Q: The target is muconolactone Delta-isomerase from Acinetobacter baylyi: MLFQVRMDVHLPVSMPTDQANQIKSVEKAYSQELQRQGKWRHIWRITGQYSNISIFDVESNEELHTILQGLPLYPYMKIEVMALNRHPSSVRDDDS

The starting minibinder has 66 residues: SRGRLSPEEEREVIEAIRNLVRYAMEEDKDRPSAARLARFGLRLIGSPAEREPNREARREFEAILQ

Predicted structure:
Amino acid sequence: MLFQVRMDVHLPVSMPTDQANQIKSVEKAYSQELQRQGKWRHIWRITGQYSNISIFDVESNEELHTILQGLPLYPYMKIEVMALNRHPSSVRDDDS
Amino acid sequence: SRGRLSPEEEREVIEAIRNLVRYAMEEDKDRPSAARLARFGLRLIGSPAEREPNREARREFEAILQ
Repeated sequence: MLFQVRMDVHLPVSMPTDQANQIKSVEKAYSQELQRQGKWRHIWRITGQYSNISIFDVESNEELHTILQGLPLYPYMKIEVMALNRHPSSVRDDDS
Repeated sequence: SRGRLSPEEEREVIEAIRNLVRYAMEEDKDRPSAARLARFGLRLIGSPAEREPNREARREFEAILQ
């Protein structure tokens, strides 16, 4: 099942730089493991913002929810989810 | 290959998780955040038989999840 997810990150201004760097490093490792598994299919920087647009390929909305709640940055995120279907005009295999 | 951590990078991430877990528990009093970090830390460490250098980290993460 495909989902588009927008994640907007707002770290507290008061967060120590070392802590911020550590949580970002852990976040990257978490995302890259899921990308390697094929569950986190795409991730793009939203230009000018500490935000991303991502495409997930998971078995259910429950699996997606568990993945998102497991994100190291979850407490600092505003998350928007949109379920996707293959469009009948699509010609690319990876649109499914 | 793609996104695979080197052994050195993996050790650095495990140590970062330990620091963040301690911070979440001690400063933020945020057990849910500590638990999500600990679960990921255990996933990276893997089987205890294969990862003896991470014994202290594994025990610390397991204690959070009890």

Where do they meet?

A: Mainly along a target helix spanning Q19 to R36, and a second stretch around P72. The binder's first helix lays V13, A16, I17, L20 and Y23 against that helix. Its second helix adds F40 there, with R36 and L37 near target G70 and P72. All structures and binding effects here are computed, and would need experiments to confirm them.

Q: The first step is R2Y/L5D/V13D. Binder loop residues R2 and L5 graze the target, while V13 rests on target V26 and A29. What happens?

A: The modelled interface deteriorates sharply, and no reliable pose emerges. Burying aspartate against nonpolar side chains is probably costly, though the three changes cannot be separated.

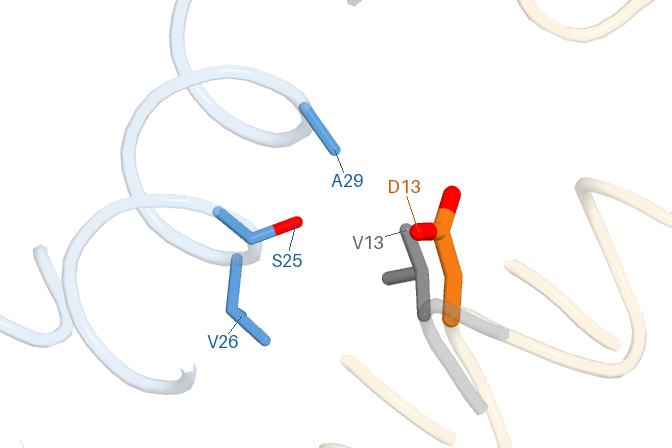
V13D beside target S25, V26 and A29, with the old side chain gray, the new one orange and target residues blue. In every panel, a dashed line is a polar contact in that particular model; some don't hold up in repeat predictions, and the text doesn't count them.

Q: What about D28H? This aspartate ends the binder's first helix and brushes target Q19.

A: It is predicted to impair binding, so the starting design remains the template. Histidine finds no lasting partner, which suggests a poor fit at this edge, despite contacts gained elsewhere.

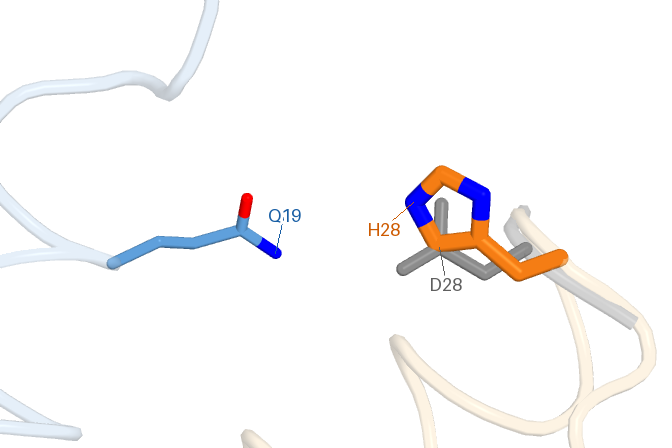
D28H with target Q19.

Q: And R4P/A16Q/K29G? Binder R4 grazes target R36, A16 lies against target Q22, and K29 sits free in a loop.

A: This is predicted to improve binding and becomes the template. Binder Q16 keeps the contact with target Q22 and hydrogen-bonds to target S25, while binder N19 bonds to Q22. Glutamine's longer, polar side chain plausibly suits this polar patch, but the loop changes may contribute.

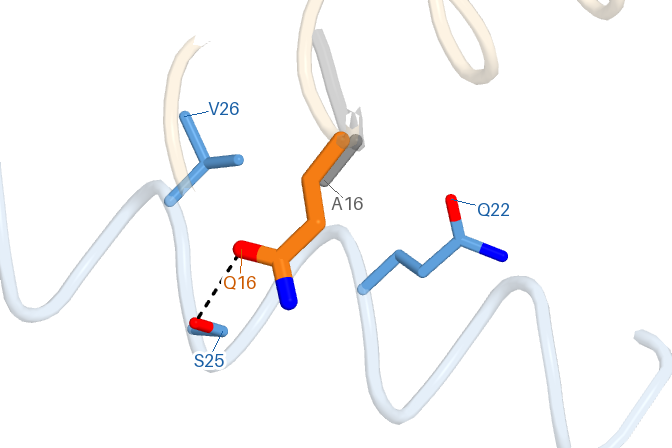
A16Q with target Q22, S25 and V26.

Q: Binder D28 now has no steady partner. What does D28L do?

A: The modelled interface improves, and leucine is carried forward. It lightly touches target Y76, while binder L20 and Y23 gain target Q19 and P16, respectively, and binder N19 loses its hydrogen bond. A nonpolar side chain may settle this end of the helix better than aspartate or histidine.

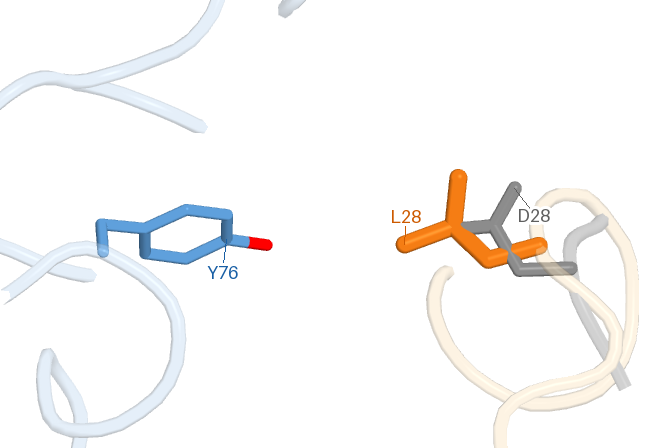
D28L with target Y76.

Q: How about V13I, where valine sits against target A29?

A: Predicted binding is essentially unchanged, so valine stays. Isoleucine meets the same alanine, suggesting room for an extra carbon but no reward for it.

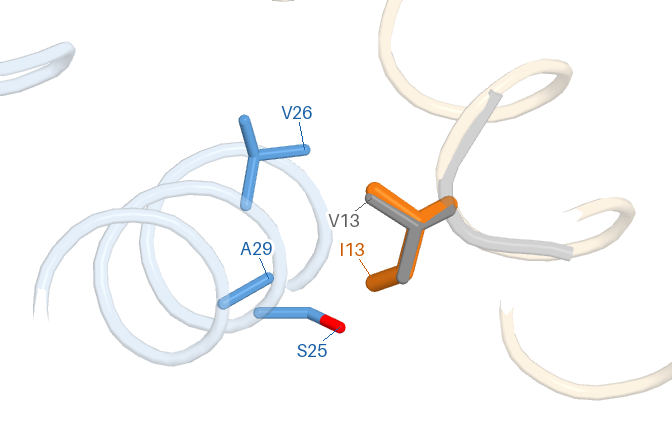
V13I with target S25, V26 and A29.

Q: Binder R2 lies near target K28, another positive charge. What comes of R2P?

A: The modelled interface holds level, and the template stands. Proline makes no lasting contact, so the repulsion it removes is probably minor.

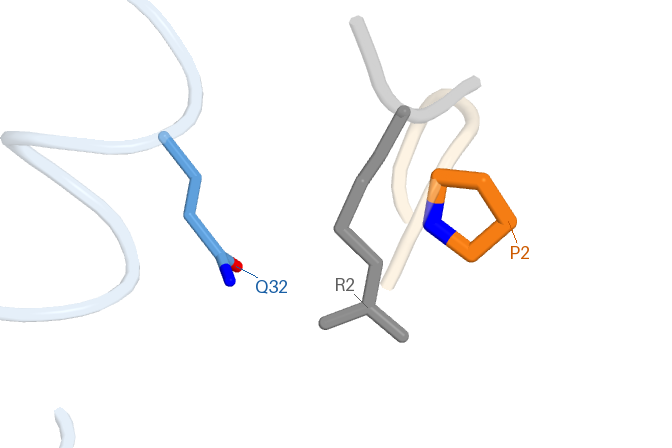
R2P with target Q32.

Q: Next is E10K/R11E/Q16P, in the first helix. Of these, only Q16 engages the target, at Q22 and S25.

A: Predicted binding stays about the same, and none is kept. Proline still meets target Q22 but cannot bond to S25, and K10 skims target E33. Binder G3 loses a backbone hydrogen bond to target R36, while binder R2 and L5 gain packing, so gains may offset losses.

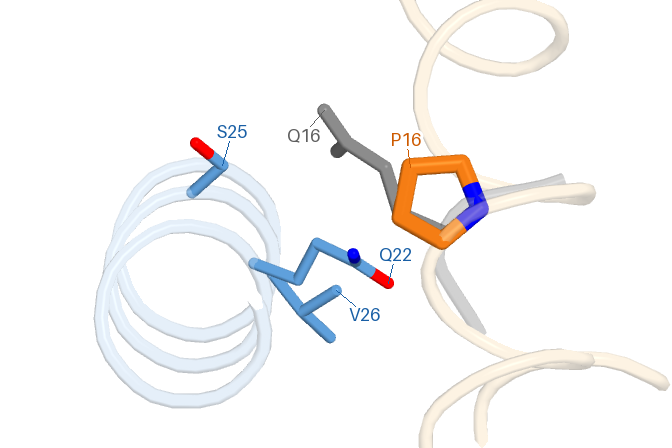
Q16P with target Q22, S25 and V26.

Q: What of P4E, where the loop proline only brushes target R36?

A: It is predicted to improve binding slightly and joins the template. Glutamate lies more fully against that arginine. Opposite charges probably help, although no salt bridge appears at this step.

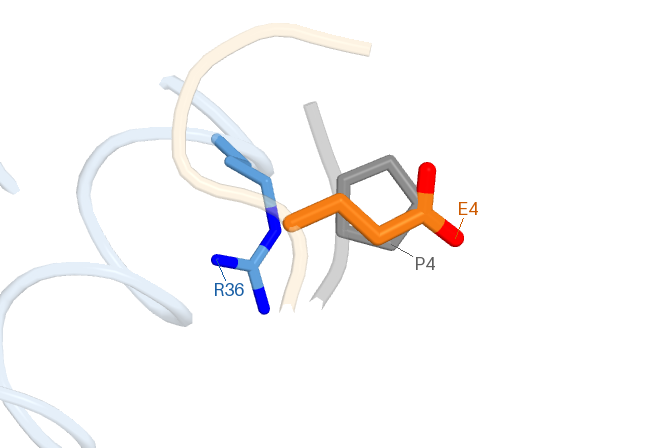
P4E with target R36.

Q: And G3Q next door? The glycine's backbone hydrogen-bonds to target R36.

A: There is little predicted difference, and glycine stays. Glutamine merely grazes the arginine, and a salt bridge from binder R43 to target E33 disappears. The contacts do not explain why these losses cost so little.

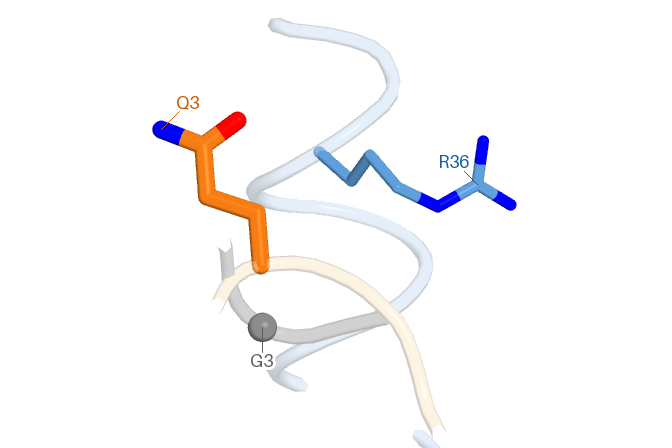
G3Q with target R36.

Q: What happens with Q16A/N19S/Y23R? Binder Q16 meets target Q22 and S25, N19 skims target Q22, and Y23 covers target P16 and Q19.

A: The modelled interface deteriorates greatly, and the changes are dropped. Alanine loses the bond to target S25, arginine only grazes target Q19 and Y76, and binder L20 loses target Q19, Q22 and I23. Removing the aromatic ring may loosen this whole stretch, though no change is tested alone.

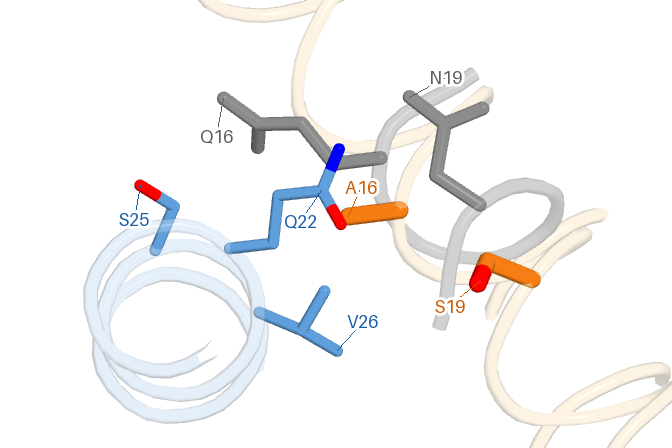
Q16A/N19S with target Q22, S25 and V26.

Q: In the current template, binder R2 lightly touches target R36. What does R2T do?

A: It leaves predicted binding much as it is, and is not adopted. Threonine has no steady partner, although binder E4 gains a salt bridge to target R36. As with proline, position 2 seems to matter little.

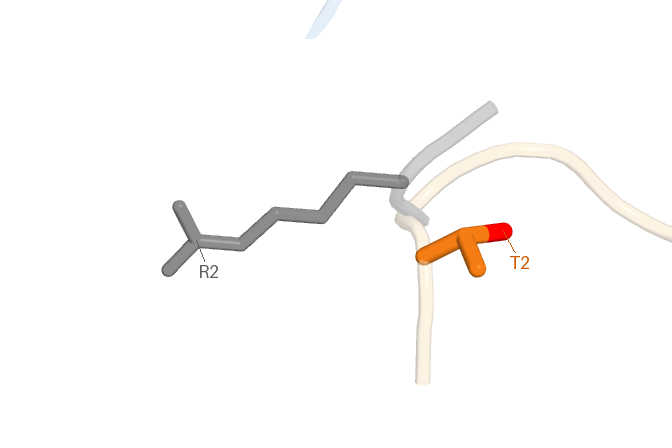
R2T, with no target residue close enough to draw.

Q: How about R11E/Q16P/I64V? Binder Q16 contacts target Q22 and S25, while R11 and the third helix's I64 have no steady target contact.

A: This is predicted to impair binding severely, so the template stands. Proline makes only glancing contacts, and binder L20 and Y23 lose some packing. Proline can distort a helix, yet R11E/Q16P was tolerated alongside E10K on an earlier template. I64V might weaken the binder's own fold, but the cause remains uncertain.

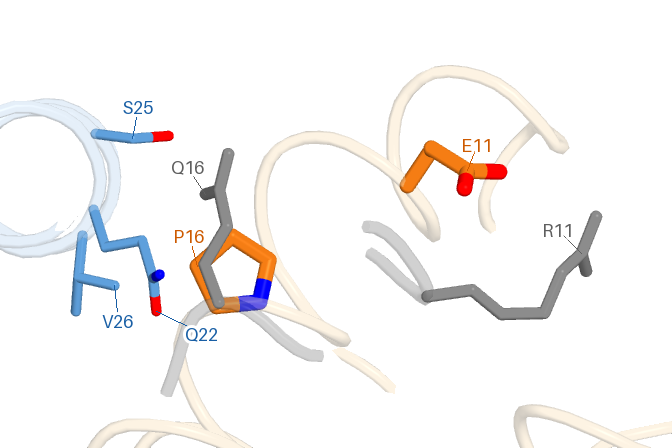
R11E/Q16P with target Q22, S25 and V26.

Q: What about G3W, replacing the glycine whose backbone bonds to target R36?

A: The modelled interface is about as good as before, and glycine remains. Tryptophan rests on target Q35, perhaps compensating for the loss of that bond and of binder R43's bridge to target E33.

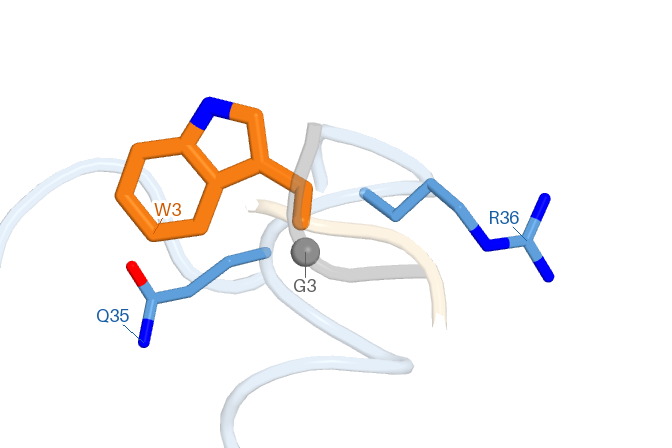
G3W with target Q35 and R36.

Q: And N19T/R36S/R43D? Binder N19 grazes target Q22. Binder R36 hydrogen-bonds to the backbone of target Q69 and lies against G70, L71, Y74 and P75, while binder R43 pairs with target E33.

A: These changes are predicted to impair binding greatly and are discarded. No dependable pose remains. Serine probably cannot match arginine's reach, and aspartate may repel target E33, but their separate effects are unknown.

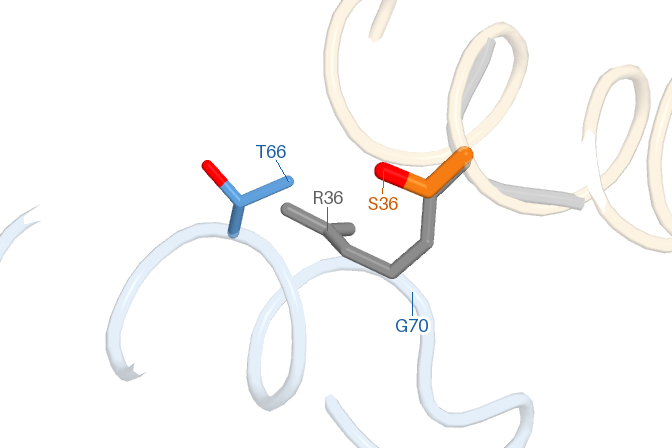
R36S with target T66 and G70, the old binder laid onto the new pose.

Q: Which design comes out best overall?

A: The one carrying R4E/A16Q/D28L/K29G, predicted to bind far better than the start: SRGELSPEEEREVIEQIRNLVRYAMEELGDRPSAARLARFGLRLIGSPAEREPNREARREFEAILQ

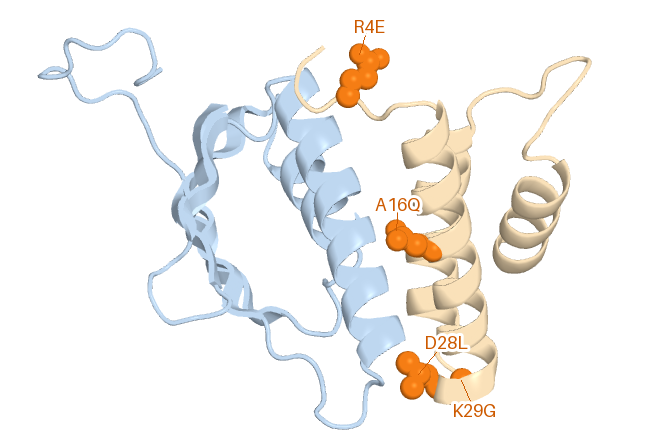
The final complex, with the target pale blue, the binder pale orange and side chains that differ from the start as orange spheres.

Q: What does this target want from a binder?

A: The predictions favor a nonpolar core, with binder V13, I17, L20 and F40 covering target I23, V26, A29 and Y30, and binder L37 on target P72. Position 13 accepts valine or isoleucine.

Around that core, they favor glutamine at binder position 16 for target S25, tyrosine at 23 for target P16 and Q19, and leucine at 28 near target Y76. The best model also has arginine at 36 reaching the backbone of target Q69, arginine at 43 facing target E33, and a modestly helpful glutamate at 4 beside target R36. Binder positions 2 and 3 are tolerant.

The predictions argue against histidine at 28. From combined changes only, they also caution against aspartate at 13, proline at 16, and giving up binder Y23 or the pair R36 and R43.